Designing a minibinder against a plant aldehyde reductase

The starting design is a 63-residue minibinder that lays its first strand alongside a strand of its target, chloroplastic-like NADPH-dependent aldehyde reductase 1 from flowering plants (Mesangiospermae). All structures and effects on binding here are computed predictions, not laboratory measurements.

The target, possibly one domain of the protein: CFGNRHALKHMKEGSAIINTTSVTAYKGHLQLLDYASTKGAIVSFTRALALQLASKGIRVNGVAPGPIWTPLIPASFDNEDIESFGNDVLMKRAGQPIEVAPSYVFLACNHCSSYFTGQILHPNGGTLVNG

The starting design: MITIIIPPSDNIYEPVIEPNEDGTTVTVTVYRIDKNGNRSVFRYTVDDDEDEDSTVEISPADQ

The predicted pose of the binder on its target:
Amino acid sequence: CFGNRHALKHMKEGSAIINTTSVTAYKGHLQLLDYASTKGAIVSFTRALALQLASKGIRVNGVAPGPIWTPLIPASFDNEDIESFGNDVLMKRAGQPIEVAPSYVFLACNHCSSYFTGQILHPNGGTLVNG
Amino acid sequence: MITIIIPPSDNIYEPVIEPNEDGTTVTVTVYRIDKNGNRSVFRYTVDDDEDEDSTVEISPADQ
Repeated sequence: CFGNRHALKHMKEGSAIINTTSVTAYKGHLQLLDYASTKGAIVSFTRALALQLASKGIRVNGVAPGPIWTPLIPASFDNEDIESFGNDVLMKRAGQPIEVAPSYVFLACNHCSSYFTGQILHPNGGTLVNG
Repeated sequence: MITIIIPPSDNIYEPVIEPNEDGTTVTVTVYRIDKNGNRSVFRYTVDDDEDEDSTVEISPADQ
């Protein structure tokens, strides 16, 4: 986490940090154990950082996209995997990047999300991941 | 992990994350709209490695 340590030195009240908790939307299908471990670690890191930075007026949140169409998906998968991509969410389709971007806009905007810190937004088409 | 850091500002920031064809990097494109409606675009290429944090810090000086 060295990159975040260097950035923390220059952060001011009113800054916002947004972590990306799911890399599978950008790398295709990863090993399930690796995916679950990575997702859990990022959530814990987001919450710990939010606790550390709250007194400085800095919000720390995350975005955990579900299956998202990118140019890499068709290039990386065979036809059967492409045809089923995103079918296991409630909406029965993968999302588009334009459907994920608003989560970042919302969390970046202090007026919109002033009471959000330590939280993860889940633009995932209906995978029920919250406890 | 890809991290985006937003400075305090009245600007609207729209980050867009897209994987590159090399399969190992992503491009983070950040659109900025100031209060007068002026638009700026910043692009960052960062490593997308599951064992490495990649941070995109938007500097006030870039405004």

Binder Ile2, Ile4 and Ile6 form backbone hydrogen bonds with target Thr20, Ile18 and Ala16, respectively. On the binder's second strand, Glu14, Pro15 and Ile17 rest against the target helix bearing Tyr104 and Val105, while Pro19 reaches target Thr70 and Leu72. Each round alters the current lead, the best design so far, and is judged against it.

What does I6P do? Predicted affinity is lower. Binder Ile6 pairs with target Ala16 and touches Ala108, whereas the variant cannot be placed confidently. Proline has no amide hydrogen and suits strands poorly, so it probably disrupts the pairing.

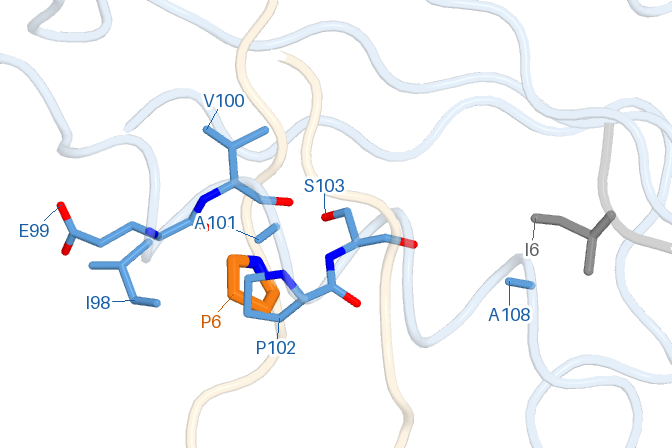
I6P on the earlier pose, with the old side chain gray, the new one orange and target residues, including Ala101 and Ala108, blue. Each close-up shows one of several predicted models, with close polar atoms joined by dashes; some don't hold up in repeat predictions, and the text doesn't count them.

How do P7T and P8L fare together? The pair is expected to reduce affinity. Binder Pro8 lies against target Gly14 and Ser15, which Pro7 only grazes, and without them no reliable pose emerges. The prolines may hold this loop in shape, though their roles are not separated here.

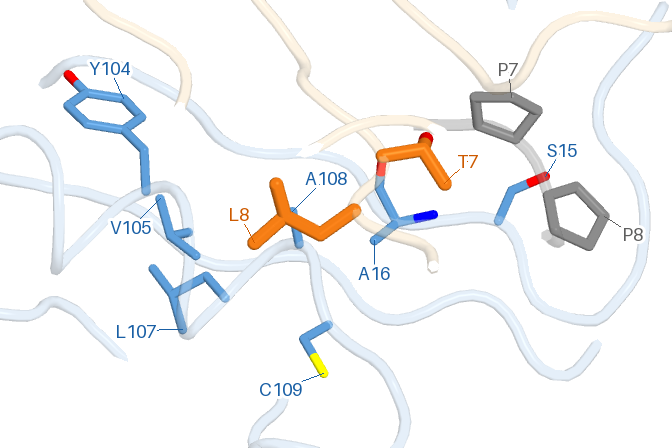
P7T and P8L on the earlier pose, with target Ser15, Ala16 and Ala108.

What comes of D49S? Predicted affinity is higher, and this becomes the current lead. Neither side chain at this binder loop position keeps a target contact, but neighboring Asp48 now settles against target Ser22, while binder Met1 loses target Ile42. A small, uncharged neighbor may help Asp48 approach.

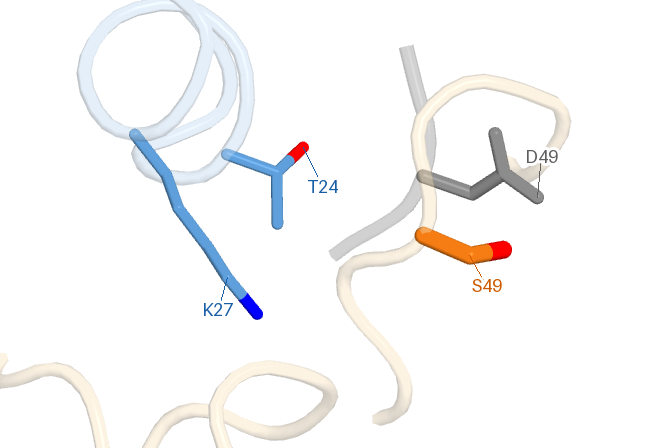
D49S, with target Thr24 and Lys27.

Does Y13I make a difference? It is expected to give a much weaker binder. Tyr13, on the binder's second strand, only brushes target Val105 and Ala108, yet isoleucine leaves the binding arrangement uncertain. Such light contacts do not explain so large a loss.

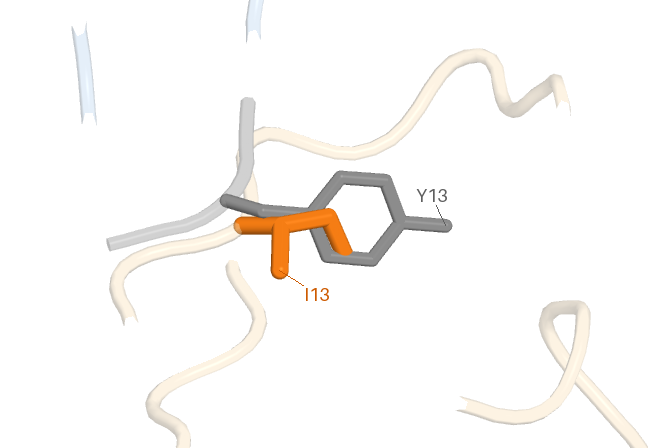
Y13I, with no target residue close enough to draw.

What happens with S49Y? Predicted affinity is far lower. Binder Ser49 has no lasting target contact, and the tyrosine variant has no dependable pose. Since serine outperforms both aspartate and tyrosine, this loop may prefer a small, neutral residue here.

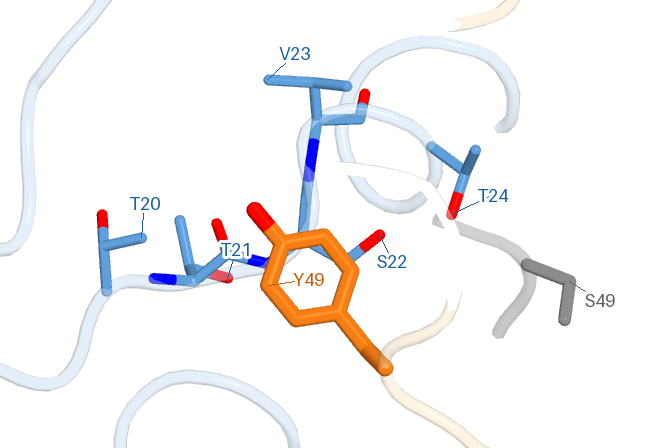
S49Y on the earlier pose, with target Thr20 through Thr24.

What about T3L with G23Y? Together they are predicted to destabilize the complex greatly. Binder Thr3 hydrogen bonds to target Asn19, and the backbone of binder Gly23 to target Lys27, but the variant's placement is unresolved. Leucine removes a hydroxyl and tyrosine restricts a flexible loop, so either could be responsible.

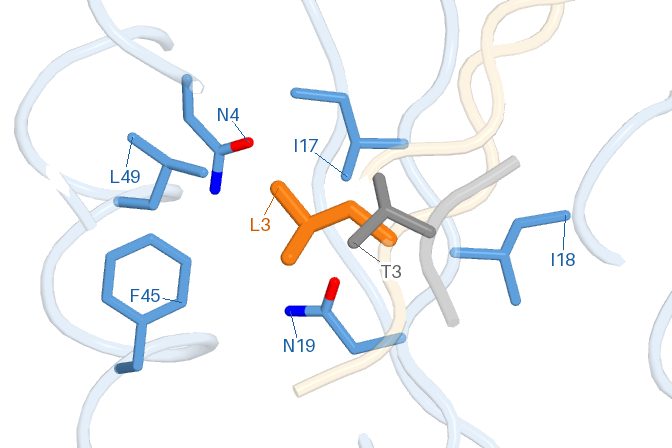
T3L, with target Asn19, Phe45 and Leu49.

How does the binder respond to I6R and D53N? They are expected to reduce affinity sharply, and no trustworthy pose remains. Binder Ile6 sits against target Ala16 and Ala108, a nonpolar patch that probably suits charged arginine poorly. Binder Asp53 has no stable contact in the current lead, but its change may also contribute.

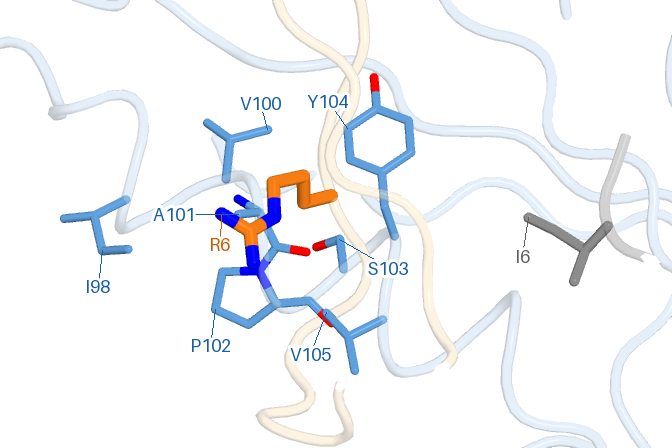
I6R on the earlier pose, with target Ala101, Tyr104 and Val105.

What follows from P19L and D48S? The variant is expected to be a far weaker binder and cannot be positioned reliably. Binder Pro19 nestles against target Val23, Thr70 and Leu72, while binder Asp48 hydrogen bonds to target Ser22 and the Val23 backbone. Leucine may fit badly, serine may be too short, or both.

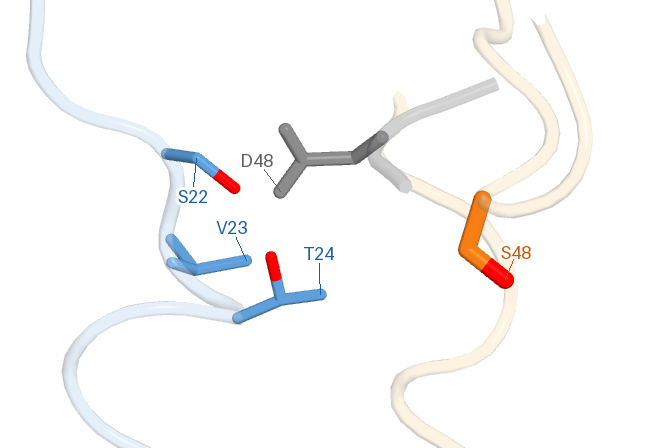
D48S on the earlier pose, with target Ser22, Val23 and Thr24.

And D48Y on its own? Predicted affinity is much lower. The bonds from binder Asp48 to target Ser22 and Val23 give way to an uncertain pose. This single change suggests that a compact hydrogen bond acceptor suits the site far better than a bulky ring.

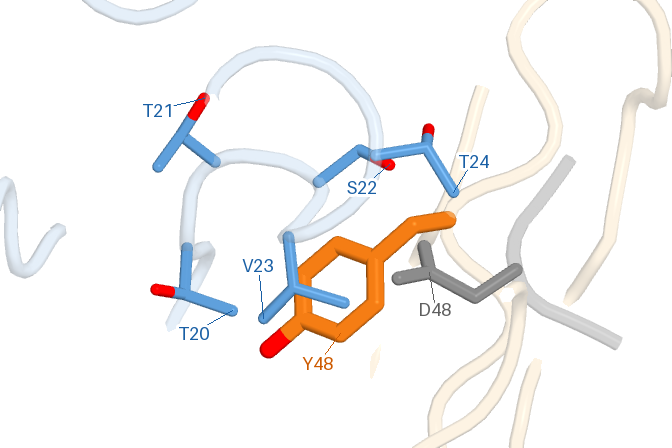
D48Y on the earlier pose, with target Thr20 through Thr24.

What is the effect of I6Y with E57R? The pair is predicted to destabilize the complex. Binder Tyr6 keeps isoleucine's contacts and adds target Ile18, while binder Arg57 skims target His10 as well as Ala7. Binder Met1 and Asp48 also gain target Ile42 and Thr24, respectively. These added contacts do not explain the loss, and neither change can be singled out.

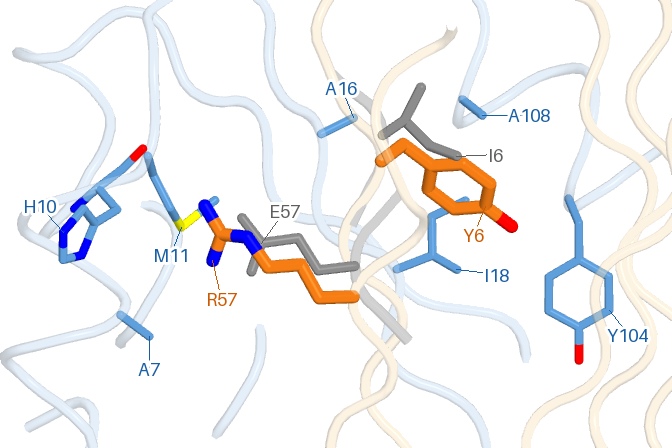
I6Y and E57R, with target Ala7, His10, Ala16, Ile18 and Ala108.

Where does I33T leave the design? It is expected to enhance affinity and is carried forward. Neither residue at this position on the binder's third strand holds a target contact, so the interface offers no explanation. Threonine suits strands and is more polar, which might benefit the binder's own fold.

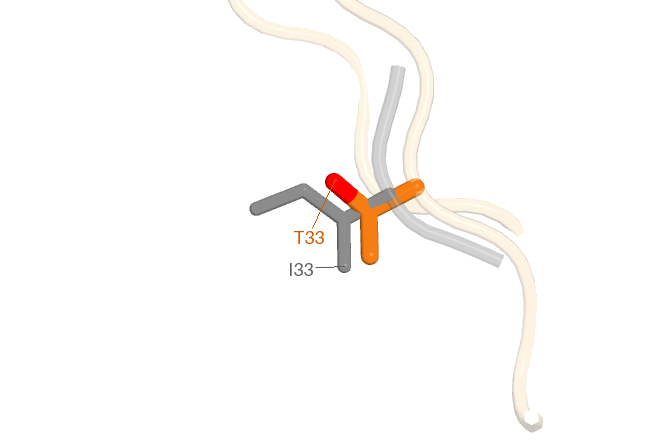
I33T, with no target residue near enough to show.

What does P8L do alone? Predicted affinity is lower. Binder Pro8 fits against target Lys12, Gly14 and Ser15, whereas leucine keeps only Gly14. The compact ring seems to match this target loop better, consistent with the earlier round that replaced both prolines.

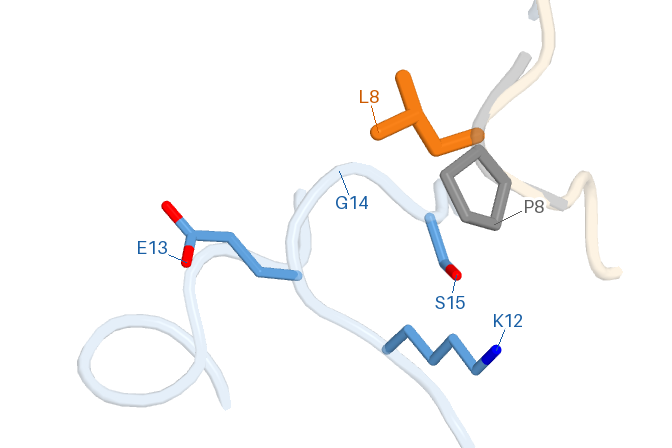
P8L, with target Lys12 through Ser15.

How does V26L turn out? The variant is expected to be a weaker binder. Val26, on the binder's third strand, lightly touches target Val23 and Thr24, and leucine presses more fully on Val23. Closer contact does not account for the result, but valine's greater preference for strands might.

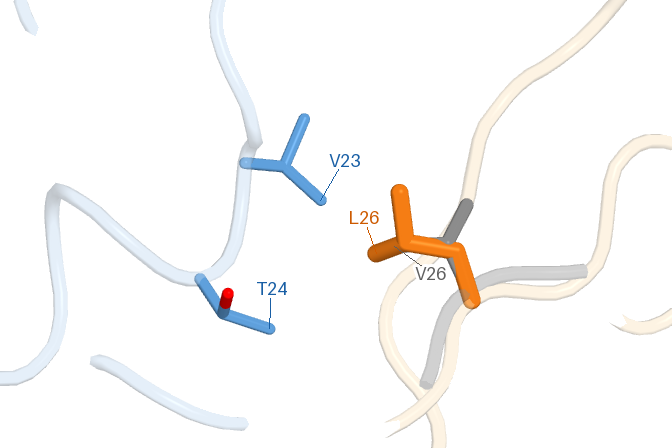
V26L, with target Val23 and Thr24.

What does Y13F bring? It is predicted to destabilize the complex severely. Binder Tyr13 has only glancing contact with target Val105 and Ala108, yet removing its hydroxyl leaves the pose in doubt. As with isoleucine, a polar group is lost, perhaps one that supports the binder's own structure.

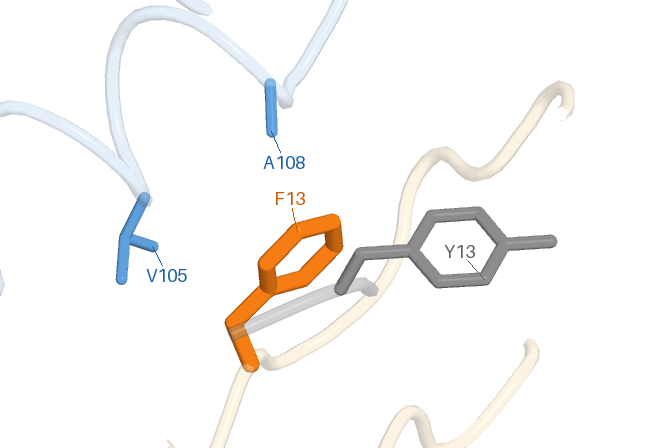
Y13F on the earlier pose, with target Val105 and Ala108.

What is the result of N11D? Predicted affinity is higher, and the change joins the current lead. This binder loop position has no persistent target contact before or after, although binder Glu21 now meets target Pro71. Any benefit of the added negative charge appears indirect.

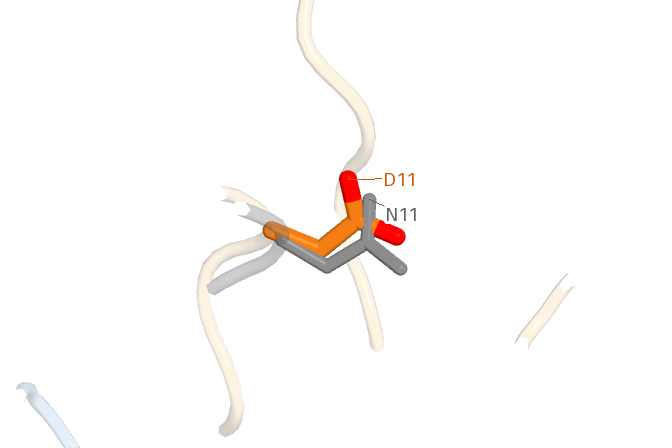
N11D, with no target residue within drawing range.

Does N20L alter anything? It is expected to reduce affinity. Both asparagine and leucine at this binder loop position just graze target Leu72, so the contacts give no reason. Asparagine often supports turns, which leucine may do less well.

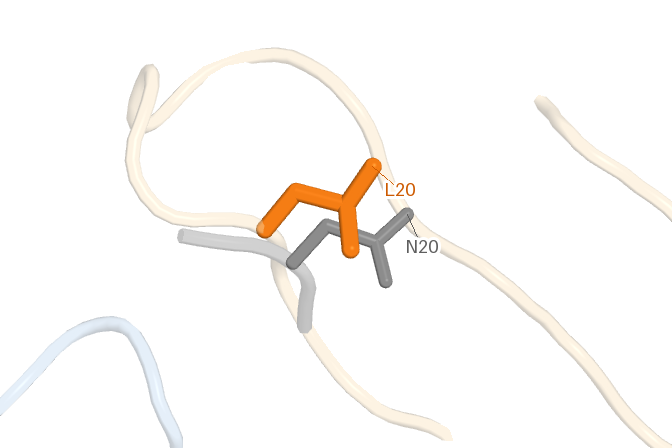
N20L, with no target residue close enough to appear.

How does M1N compare? Predicted affinity is lower. Binder Met1 lies against target Asn19, Ile42 and Phe45, while asparagine only brushes Thr20, Thr21, Ser22 and Ile42. Binder Pro8 also loses target Glu13. A short polar side chain probably cannot cover the hydrophobic patch that methionine reaches.

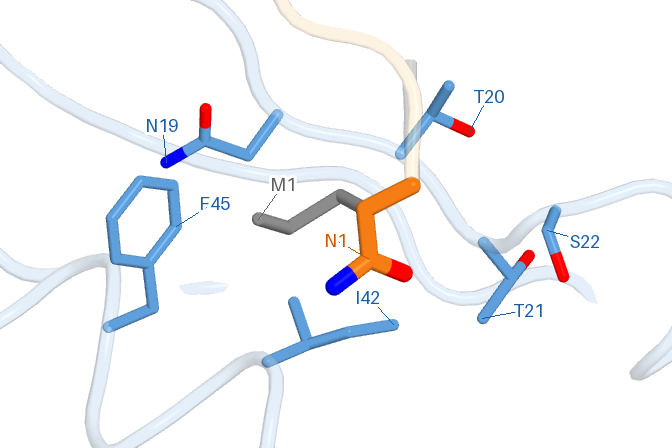
M1N, with target Asn19, Thr20, Ile42 and Phe45.

What do D47P and S59P do together? They are predicted to stabilize the complex, and both are kept. Neither binder position contacts the target steadily, before or after. Elsewhere, binder Val26 and Asp48 gain packing against target Val23 and Thr24, respectively, while binder Glu21 leaves target Pro71. The prolines may stiffen the backbone in a useful shape, but neither can be credited alone.

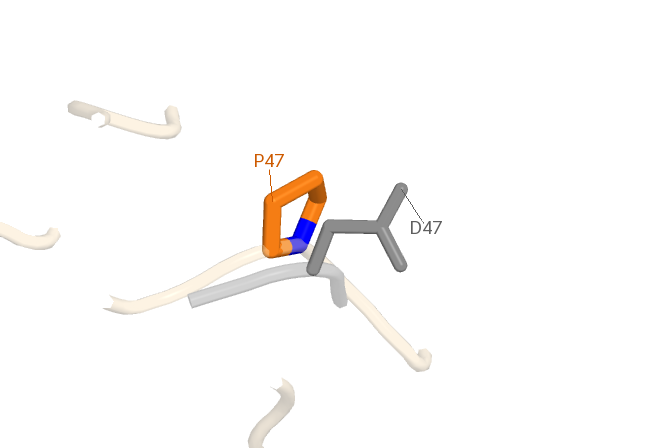
D47P, with no target residue near enough to draw.

What happens with Y13Q? The variant is expected to be a weaker binder. Glutamine keeps tyrosine's faint contact with target Val105 and Ala108, while binder Pro8 loses target Glu13. The loss is milder than with isoleucine or phenylalanine, suggesting that polarity matters at binder position 13, with tyrosine's ring and hydroxyl together serving best.

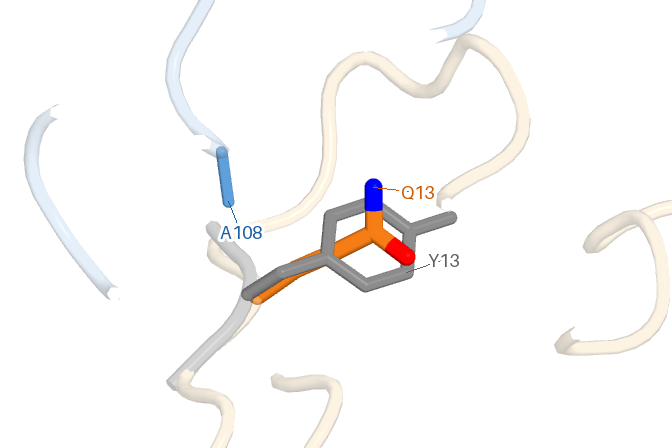
Y13Q, with target Ala108.

Which design comes out best overall? It carries N11D, I33T, D47P, D49S and S59P, and has a confidently modelled interface and far higher predicted affinity than the start.

Its sequence: MITIIIPPSDDIYEPVIEPNEDGTTVTVTVYRTDKNGNRSVFRYTVPDSEDEDSTVEIPPADQ

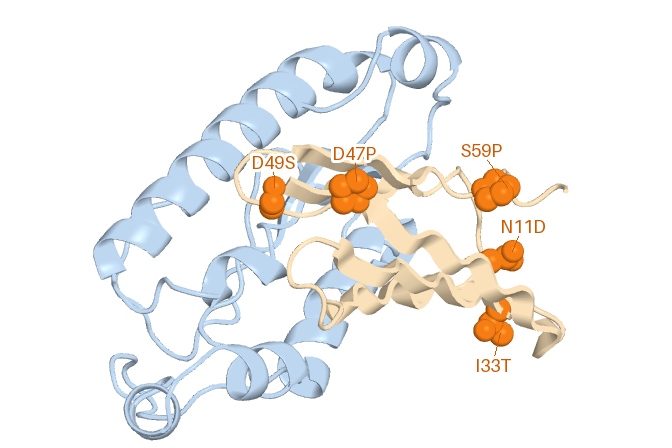
The final complex, with the target pale blue, the binder pale orange and side chains that differ from the start as orange spheres.

What does this target want from a binder? The predictions favor a strand that pairs with target Ala16, Ile18 and Thr20 through binder Ile6, Ile4 and Ile2. Around it they favor a long hydrophobic side chain at binder position 1 for target Ile42 and Phe45, and proline at position 8 for the target loop from Lys12 to Ser15. Binder Thr3 supplies a hydrogen bond to target Asn19, and nonpolar Pro15, Ile17 and Pro19 cover target Tyr104, Val23 and Leu72. Aspartate is preferred at binder position 48, where it hydrogen bonds to target Ser22, Val23 and Thr24.

Positions with little or no target contact matter too: the predictions favor binder Tyr13, Asn20, Val26 and Ser49, and every retained change falls at a position without steady contact. They argue against proline at binder position 6, and less certainly against charged or aromatic residues there. They also disfavor a short polar residue at 1, leucine at 8, bulky rings at 48 or 49, and loss of the hydroxyl at 13.